The target is a calcineurin-like phosphoesterase domain-containing protein from a Planctomycetaceae bacterium.

Target sequence: MNAAADKVLLAVNGHTHIDHVDRAGKLSYLHVNSASYKWVGGSYRNKSYPAEVHSKFRWVEYTCPYRDSLFTTLTIDPANGRIDVKGRESQWVGKSPSQLGITAKPDRTDGKEICPKIRSRRIVSAVN

Starting binder, a 63-residue miniprotein: LSDEDLTIEIHEGRDPDDGEPYYLFALLVSQTPNTIIIVIANDFRGIPDPEQLLEDMKEEARQ

Computed backbone of the complex, before any changes:
Amino acid sequence: MNAAADKVLLAVNGHTHIDHVDRAGKLSYLHVNSASYKWVGGSYRNKSYPAEVHSKFRWVEYTCPYRDSLFTTLTIDPANGRIDVKGRESQWVGKSPSQLGITAKPDRTDGKEICPKIRSRRIVSAVN
Amino acid sequence: LSDEDLTIEIHEGRDPDDGEPYYLFALLVSQTPNTIIIVIANDFRGIPDPEQLLEDMKEEARQ
């Protein structure tokens, strides 16, 4: 496991639906934001689409969806342990999490409000 | 760059809280000894249109 850890530059986590990077020793964990939405849960149910969409995709009312899908381009330089993340921005289809009264958690959002974007970043590992 | 030069992976999972499927799309754009370029879309659930998403990712890869 230690030899594998020396060769691993990045672990990608998408389940948290945040735009964030965590570090644990030599490894960086990139949280790639959801391509579709921010999950807000049953306390913040809302209608962002026409009724027929909400009938077909029942999970949508639990979310704040993005108008344009979020995706990113990763440019990886293995020799230098460097990963460049190309930012991308969208807009809320309906109400934003802030408009629903959801307060951003500073340690999960780098002190910024919840935004429908992937920020441009450079991740540099300690791996040679 | 043609579509045949791209390695495309689609991974499907299910959310343990609501049982709905979600998808990860990954396009390997380039792999050289010094550089790997990947376009990735995480946690896609069919909105917006998956065909449009894939086309947008391919267009990004062409740049």

Every structure and binding effect here is computed, and none is measured.

Our first edit, P48H, is worth a look because it improves predicted binding. The binder's Pro48, in a loop, only grazes the target's Ser69, whereas histidine hydrogen-bonds to the target's Ser36. Proline has no polar group on its side chain, so the new bond may explain the gain, although neighboring contacts also rearrange. This variant becomes the current lead.

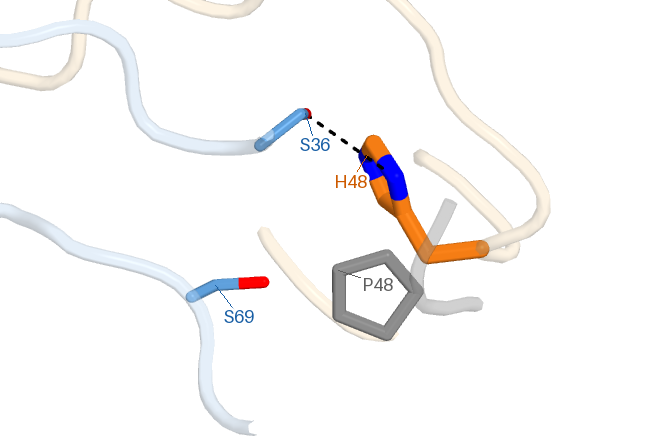
P48H, with the old side chain in gray, the new one in orange and the target's Ser36 and Ser69 in blue. Each close-up shows one of several predicted models, with close polar atoms joined by dashes; the discussion ignores those that don't recur across predictions.

E20R leaves the binder's modelled hold about as it was. Glu20, on the binder's second strand, brushes the target's Tyr37, while arginine lies against the target's Trp59. Reversing the charge brings no clear advantage, and the glutamate stays.

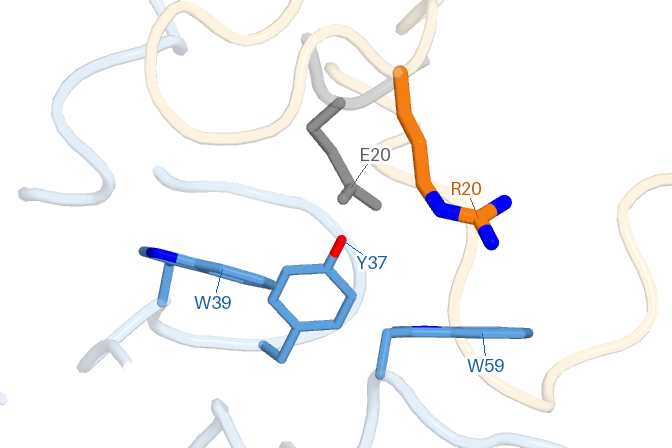
E20R with the target's Tyr37, Trp39 and Trp59.

The next variant carries M57W, and the computed verdict is strongly destabilizing for binding. Met57, in the binder's helix, rests on the target's Phe71. With tryptophan, no reliable bound arrangement emerges. Perhaps a large, rigid ring cannot fit where a flexible methionine does. We keep Met57.

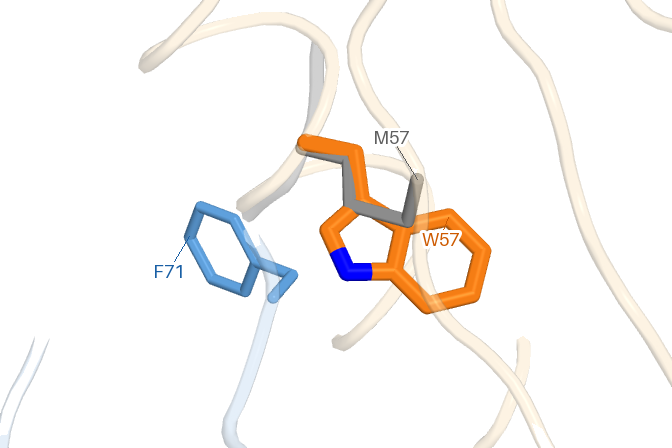
M57W with the target's Phe71.

Per the model, E20S probably lowers affinity. The binder's glutamate just reaches the target's Tyr37, and the shorter serine makes no lasting contact. The binder's Phe44 also slips off the target's Gly14, His17 and Ser34, so the cost may be indirect. The edit is dropped.

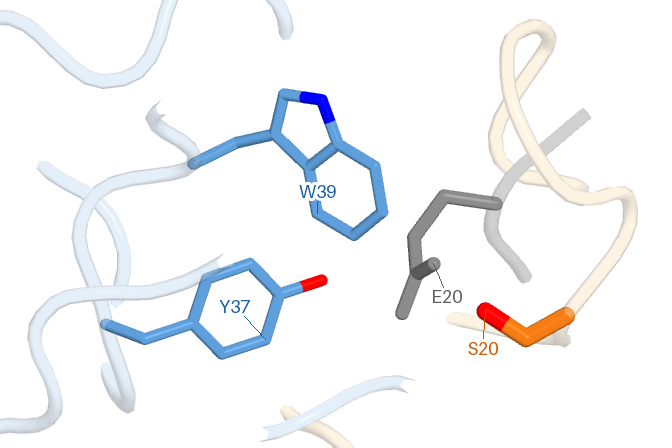
E20S with the target's Tyr37 and Trp39.

Applied together to the current lead, E20H, A41K, G46M and I47F heavily disfavor predicted binding. In the lead, the binder's Ala41 sits against the target's Phe71, Gly46 skims Ser36 and its surroundings, and Ile47 nestles among Tyr49, Val53 and Phe57. The variant has no dependable placement on the target. Added bulk could crowd these sites, but we cannot single out an edit, and none is kept.

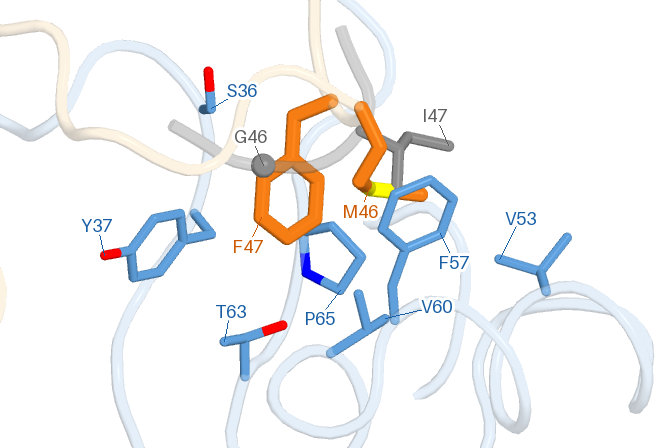
I47F and G46M with target residues including Ser36, Tyr37, Val53 and Phe57.

I47P deserves a look, as it improves computed binding. Proline in this binder loop meets the same nonpolar target residues as isoleucine: Tyr49, Val53 and Phe57. Its ring restricts the backbone, so it may hold the loop in a suitable shape. Elsewhere, among other shifts, the binder's Glu20 settles on the target's Trp59, and its Leu24 on Val12. Pro47 joins His48 in the current lead.

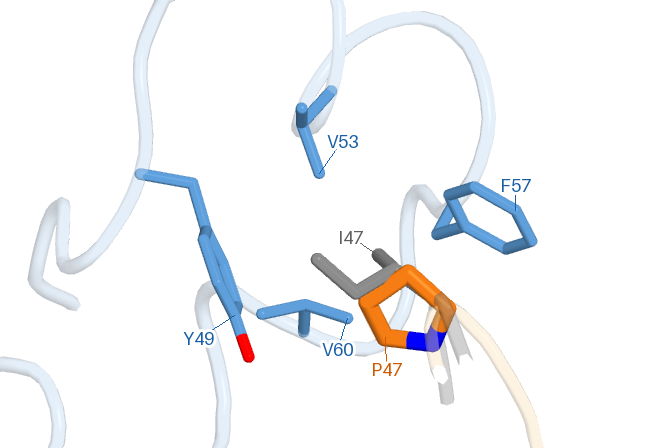
I47P with the target's Tyr49, Val53, Phe57 and Val60.

H11F, I37T, V39I and F44Y together leave the predicted hold looser. Binder position 11 stays clear of the target, and positions 37 and 39, on the third strand, keep their partners. Phe44 lies on the target's Ala35, whereas tyrosine hydrogen-bonds to His17 and the Gly14 backbone. Meanwhile, the binder's Leu24 and Ile36 lose their packing on the target's Val12 and Ile76. Extra hydrogen bonds do not guarantee a gain, and we leave this set behind.

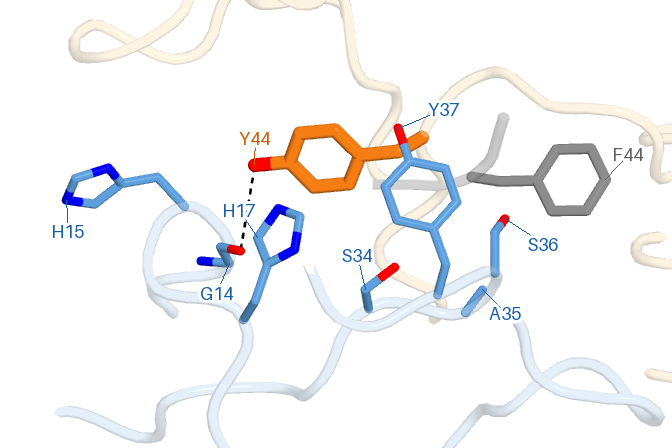
F44Y with target residues including Gly14, His17, Ala35 and Tyr37.

For I37S, the modelled verdict is destabilizing. The binder's Ile37 only skirts the target's Thr73, Leu74 and Thr75, and serine skirts the first two. Yet the neighboring binder residue, Ile36, stops packing on the target's Ile76. Serine favors strands less than isoleucine does, which may unsettle this stretch. Ile37 stays.

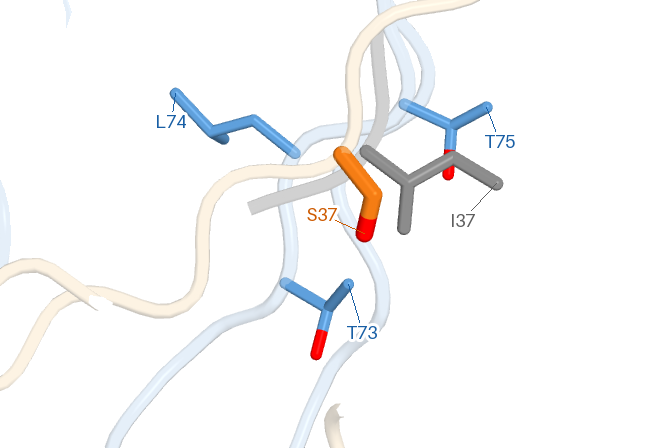
I37S with the target's Thr73, Leu74 and Thr75.

The model suggests that R45L sharply lowers affinity. Arg45, in the binder's loop, hydrogen-bonds to the target's Tyr37 and lies against both that ring and Trp59. Leucine keeps a backbone bond to the target's Ser36 and touches Tyr37, but loses the side-chain bond and Trp59. Arginine's length and polar tip seem to suit this aromatic patch, and we retain it.

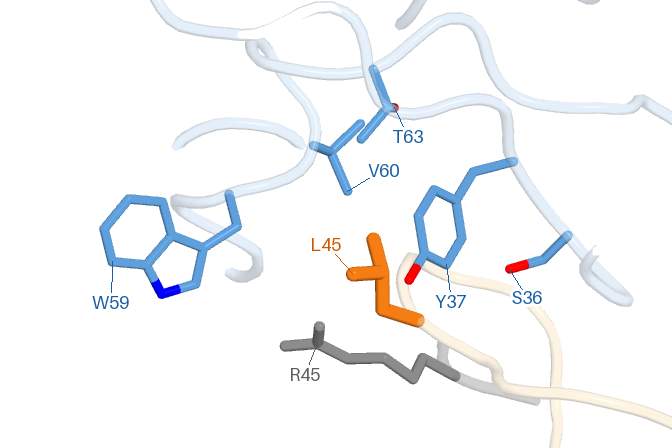
R45L with target residues including Ser36, Tyr37 and Trp59.

Applied to the current lead, which now has Pro47, E20R disfavors computed binding. Glutamate already lies on the target's Trp59, so arginine adds no new partner, and the binder's Leu24 loses the target's Val12. The same edit was neutral earlier, so its effect appears to depend on its background. Glu20 stays.

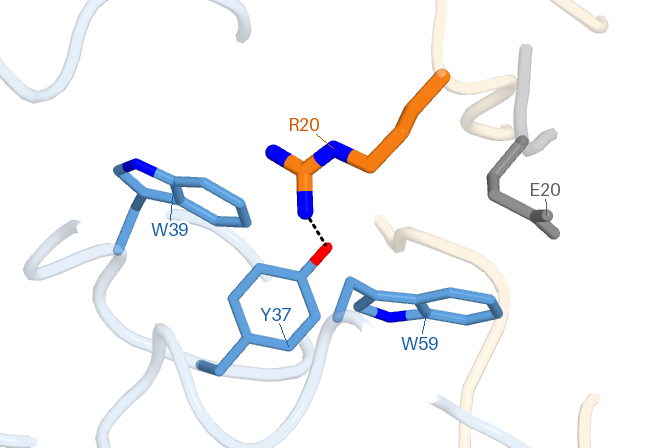
E20R with the target's Tyr37, Trp39 and Trp59, the old binder overlaid on the new pose.

P33I merits a look, because it impairs predicted binding. Pro33, in a binder loop, grazes the target's Pro78, and isoleucine makes no consistent contact. Farther away, the binder's Glu20 leaves the target's Trp59 for Phe57 and a salt bridge with Lys56. Proline may help shape the loop, though the local contacts explain little. We keep it.

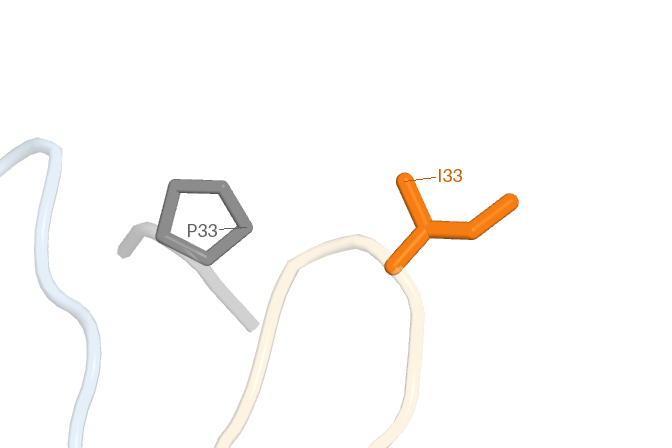
P33I, with the old binder overlaid on the new pose and no target residue near enough to draw.

I40K leaves the modelled hold much looser. Ile40, on the binder's third strand, pairs its backbone with the target's Thr72 and presses its side chain against Leu74. Lysine keeps the pairing but loses the packing. A charge is probably costly in this nonpolar spot, and the edit is dropped.

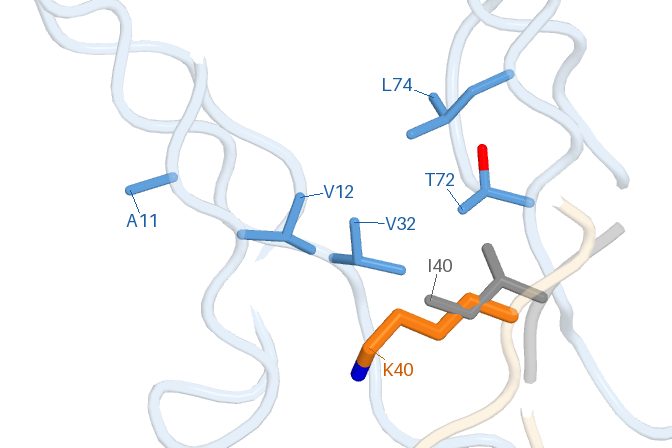
I40K with target residues including Val12, Val32, Thr72 and Leu74.

At the same position, the computed verdict on I40V is neutral. Valine preserves both the backbone bond to the target's Thr72 and the contact with Leu74. A slightly smaller branched, nonpolar side chain seems to serve equally well. The lead keeps Ile40.

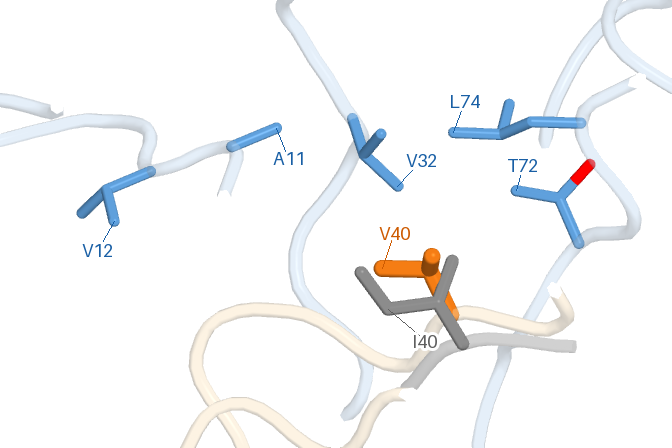
I40V with target residues including Val12, Val32, Thr72 and Leu74.

Per the model, combining H11D, D18S, I40D and M57L probably lowers affinity a great deal. Binder position 11 remains out of contact, Ser18 hydrogen-bonds to the target's Trp59, which aspartate only brushed, and Leu57 still meets Phe71. But the binder's third strand slides by two residues. Its Ile38 now pairs with the target's Thr72, and Asp40 moves toward Gly14, Ser34 and Ala35. A charge avoiding Leu74 would fit the lysine result, though the edits are not separated here. None is kept.

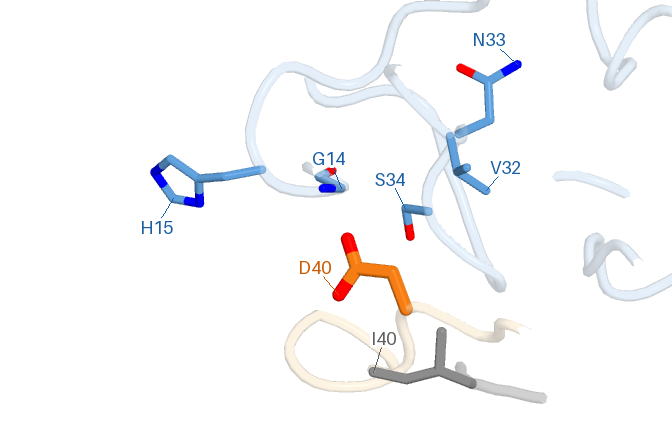
I40D with target residues including Gly14, Val32 and Ser34, the old binder overlaid on the new pose.

Applied to the current lead, D18T, L24N, F44L and D56E together favor predicted binding. The binder's Thr18 rests on the target's Trp59, which aspartate hardly reached. Asn24 and Leu44 keep their predecessors' contacts with the target's Val12 and Ala35, while Glu56 touches Phe71 more lightly than aspartate did. The binder's His48 gains packing on the target's Tyr66 and Ser69, though its Arg45 leaves Trp59. The loops may fit better overall, but no single edit can take the credit. All four enter the current lead.

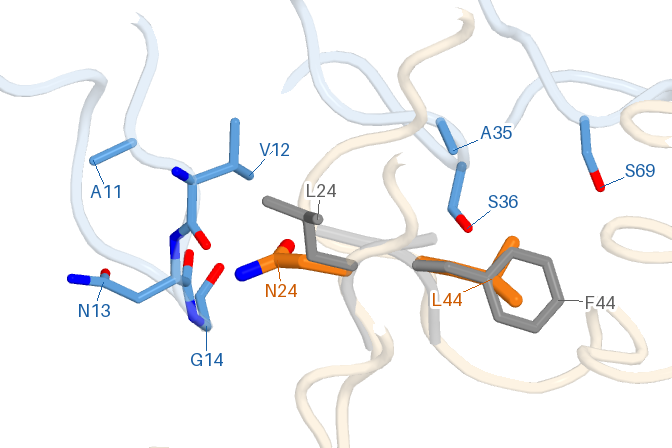
F44L and L24N with target residues including Val12, Gly14 and Ala35.

The combination of I36D, I37Y, D43N and E56L is worth examining, because it impairs modelled binding. The binder's Tyr37 now leans on the target's Thr73 and Thr75, its Asn43 adds hydrogen bonds to Ser34 and Ser36, and its Leu56 packs on Phe71. However, Asp36 keeps only the backbone bond to the target's Ile76, losing isoleucine's nonpolar contact, and the binder's His48 loses packing too. These losses may outweigh the gains. We discard the set.

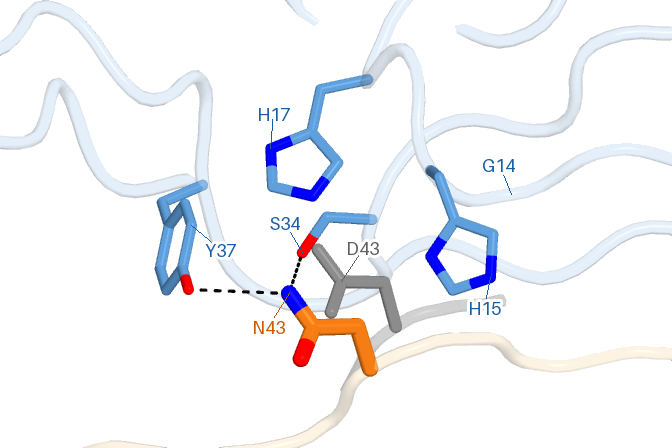
D43N with target residues including His17, Ser34 and Tyr37.

V39I leaves the predicted hold essentially unchanged. Both side chains sit on the target's Phe71 and Thr73, so this binder strand position seems to have room for an extra carbon. Some contacts of the binder's His48 and Glu60 disappear without evident cost. Val39 stays.

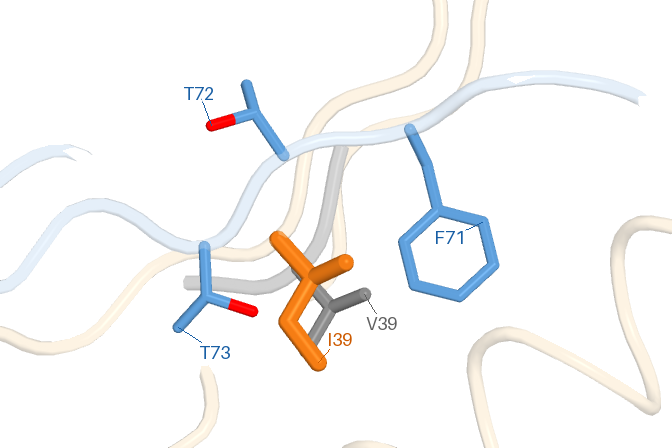
V39I with the target's Phe71, Thr72 and Thr73.

For H11S, E20W, V39S and H48M together, the computed verdict is destabilizing. Binder position 11 again makes no lasting contact, while Trp20 spreads across the target's Phe57, Trp59 and Val60. Ser39 trades valine's packing on the target's Phe71 and Thr73 for a hydrogen bond to Thr73. Met48 occupies histidine's place but loses its hydrogen bonds to the target's Ser36, Ser69 and Tyr66 backbone. Either exchange could contribute, and the lead is unchanged.

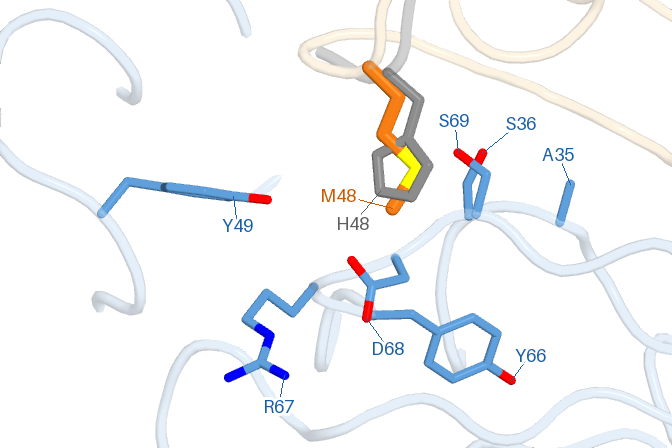
H48M with target residues including Ser36, Tyr66 and Ser69.

The best design overall carries D18T, L24N, F44L, I47P, P48H and D56E. It is predicted to bind far better than the starting binder, with a confidently modelled interface.

Final sequence: LSDEDLTIEIHEGRDPDTGEPYYNFALLVSQTPNTIIIVIANDLRGPHDPEQLLEEMKEEARQ

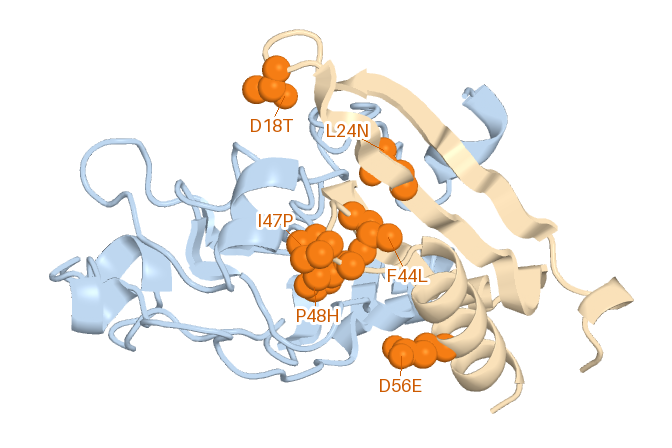
The final complex, with the target in pale blue, the binder in pale orange and the side chains that differ from the start as orange spheres.

So what does this target want? The predictions favor a binder strand whose positions 36, 38 and 40 pair through their backbones with the target's Ile76, Leu74 and Thr72, with Asn42 continuing to Ala35. Branched, nonpolar side chains suit this strand: isoleucine at 36 and 37, and isoleucine or valine at 39 and 40. In the binder's helix, Leu53, Met57 and Glu60 cover the target's Phe71, and Glu60 also forms a salt bridge with Lys86.

In the connecting loop, the predictions favor arginine at 45 against the target's Tyr37, proline at 47 among Tyr49, Val53 and Phe57, and histidine at 48 bonding to Ser36 and Ser69. The binder's Thr18, Asn24, Leu44 and Glu56 are supported only as a group.

They disfavor a charge at binder position 40, tryptophan at 57, leucine at 45, serine at 37, and the tested replacements for Glu20 and Pro33. Above all, they favor preserving the paired strand and its nonpolar packing over adding new contacts at its expense.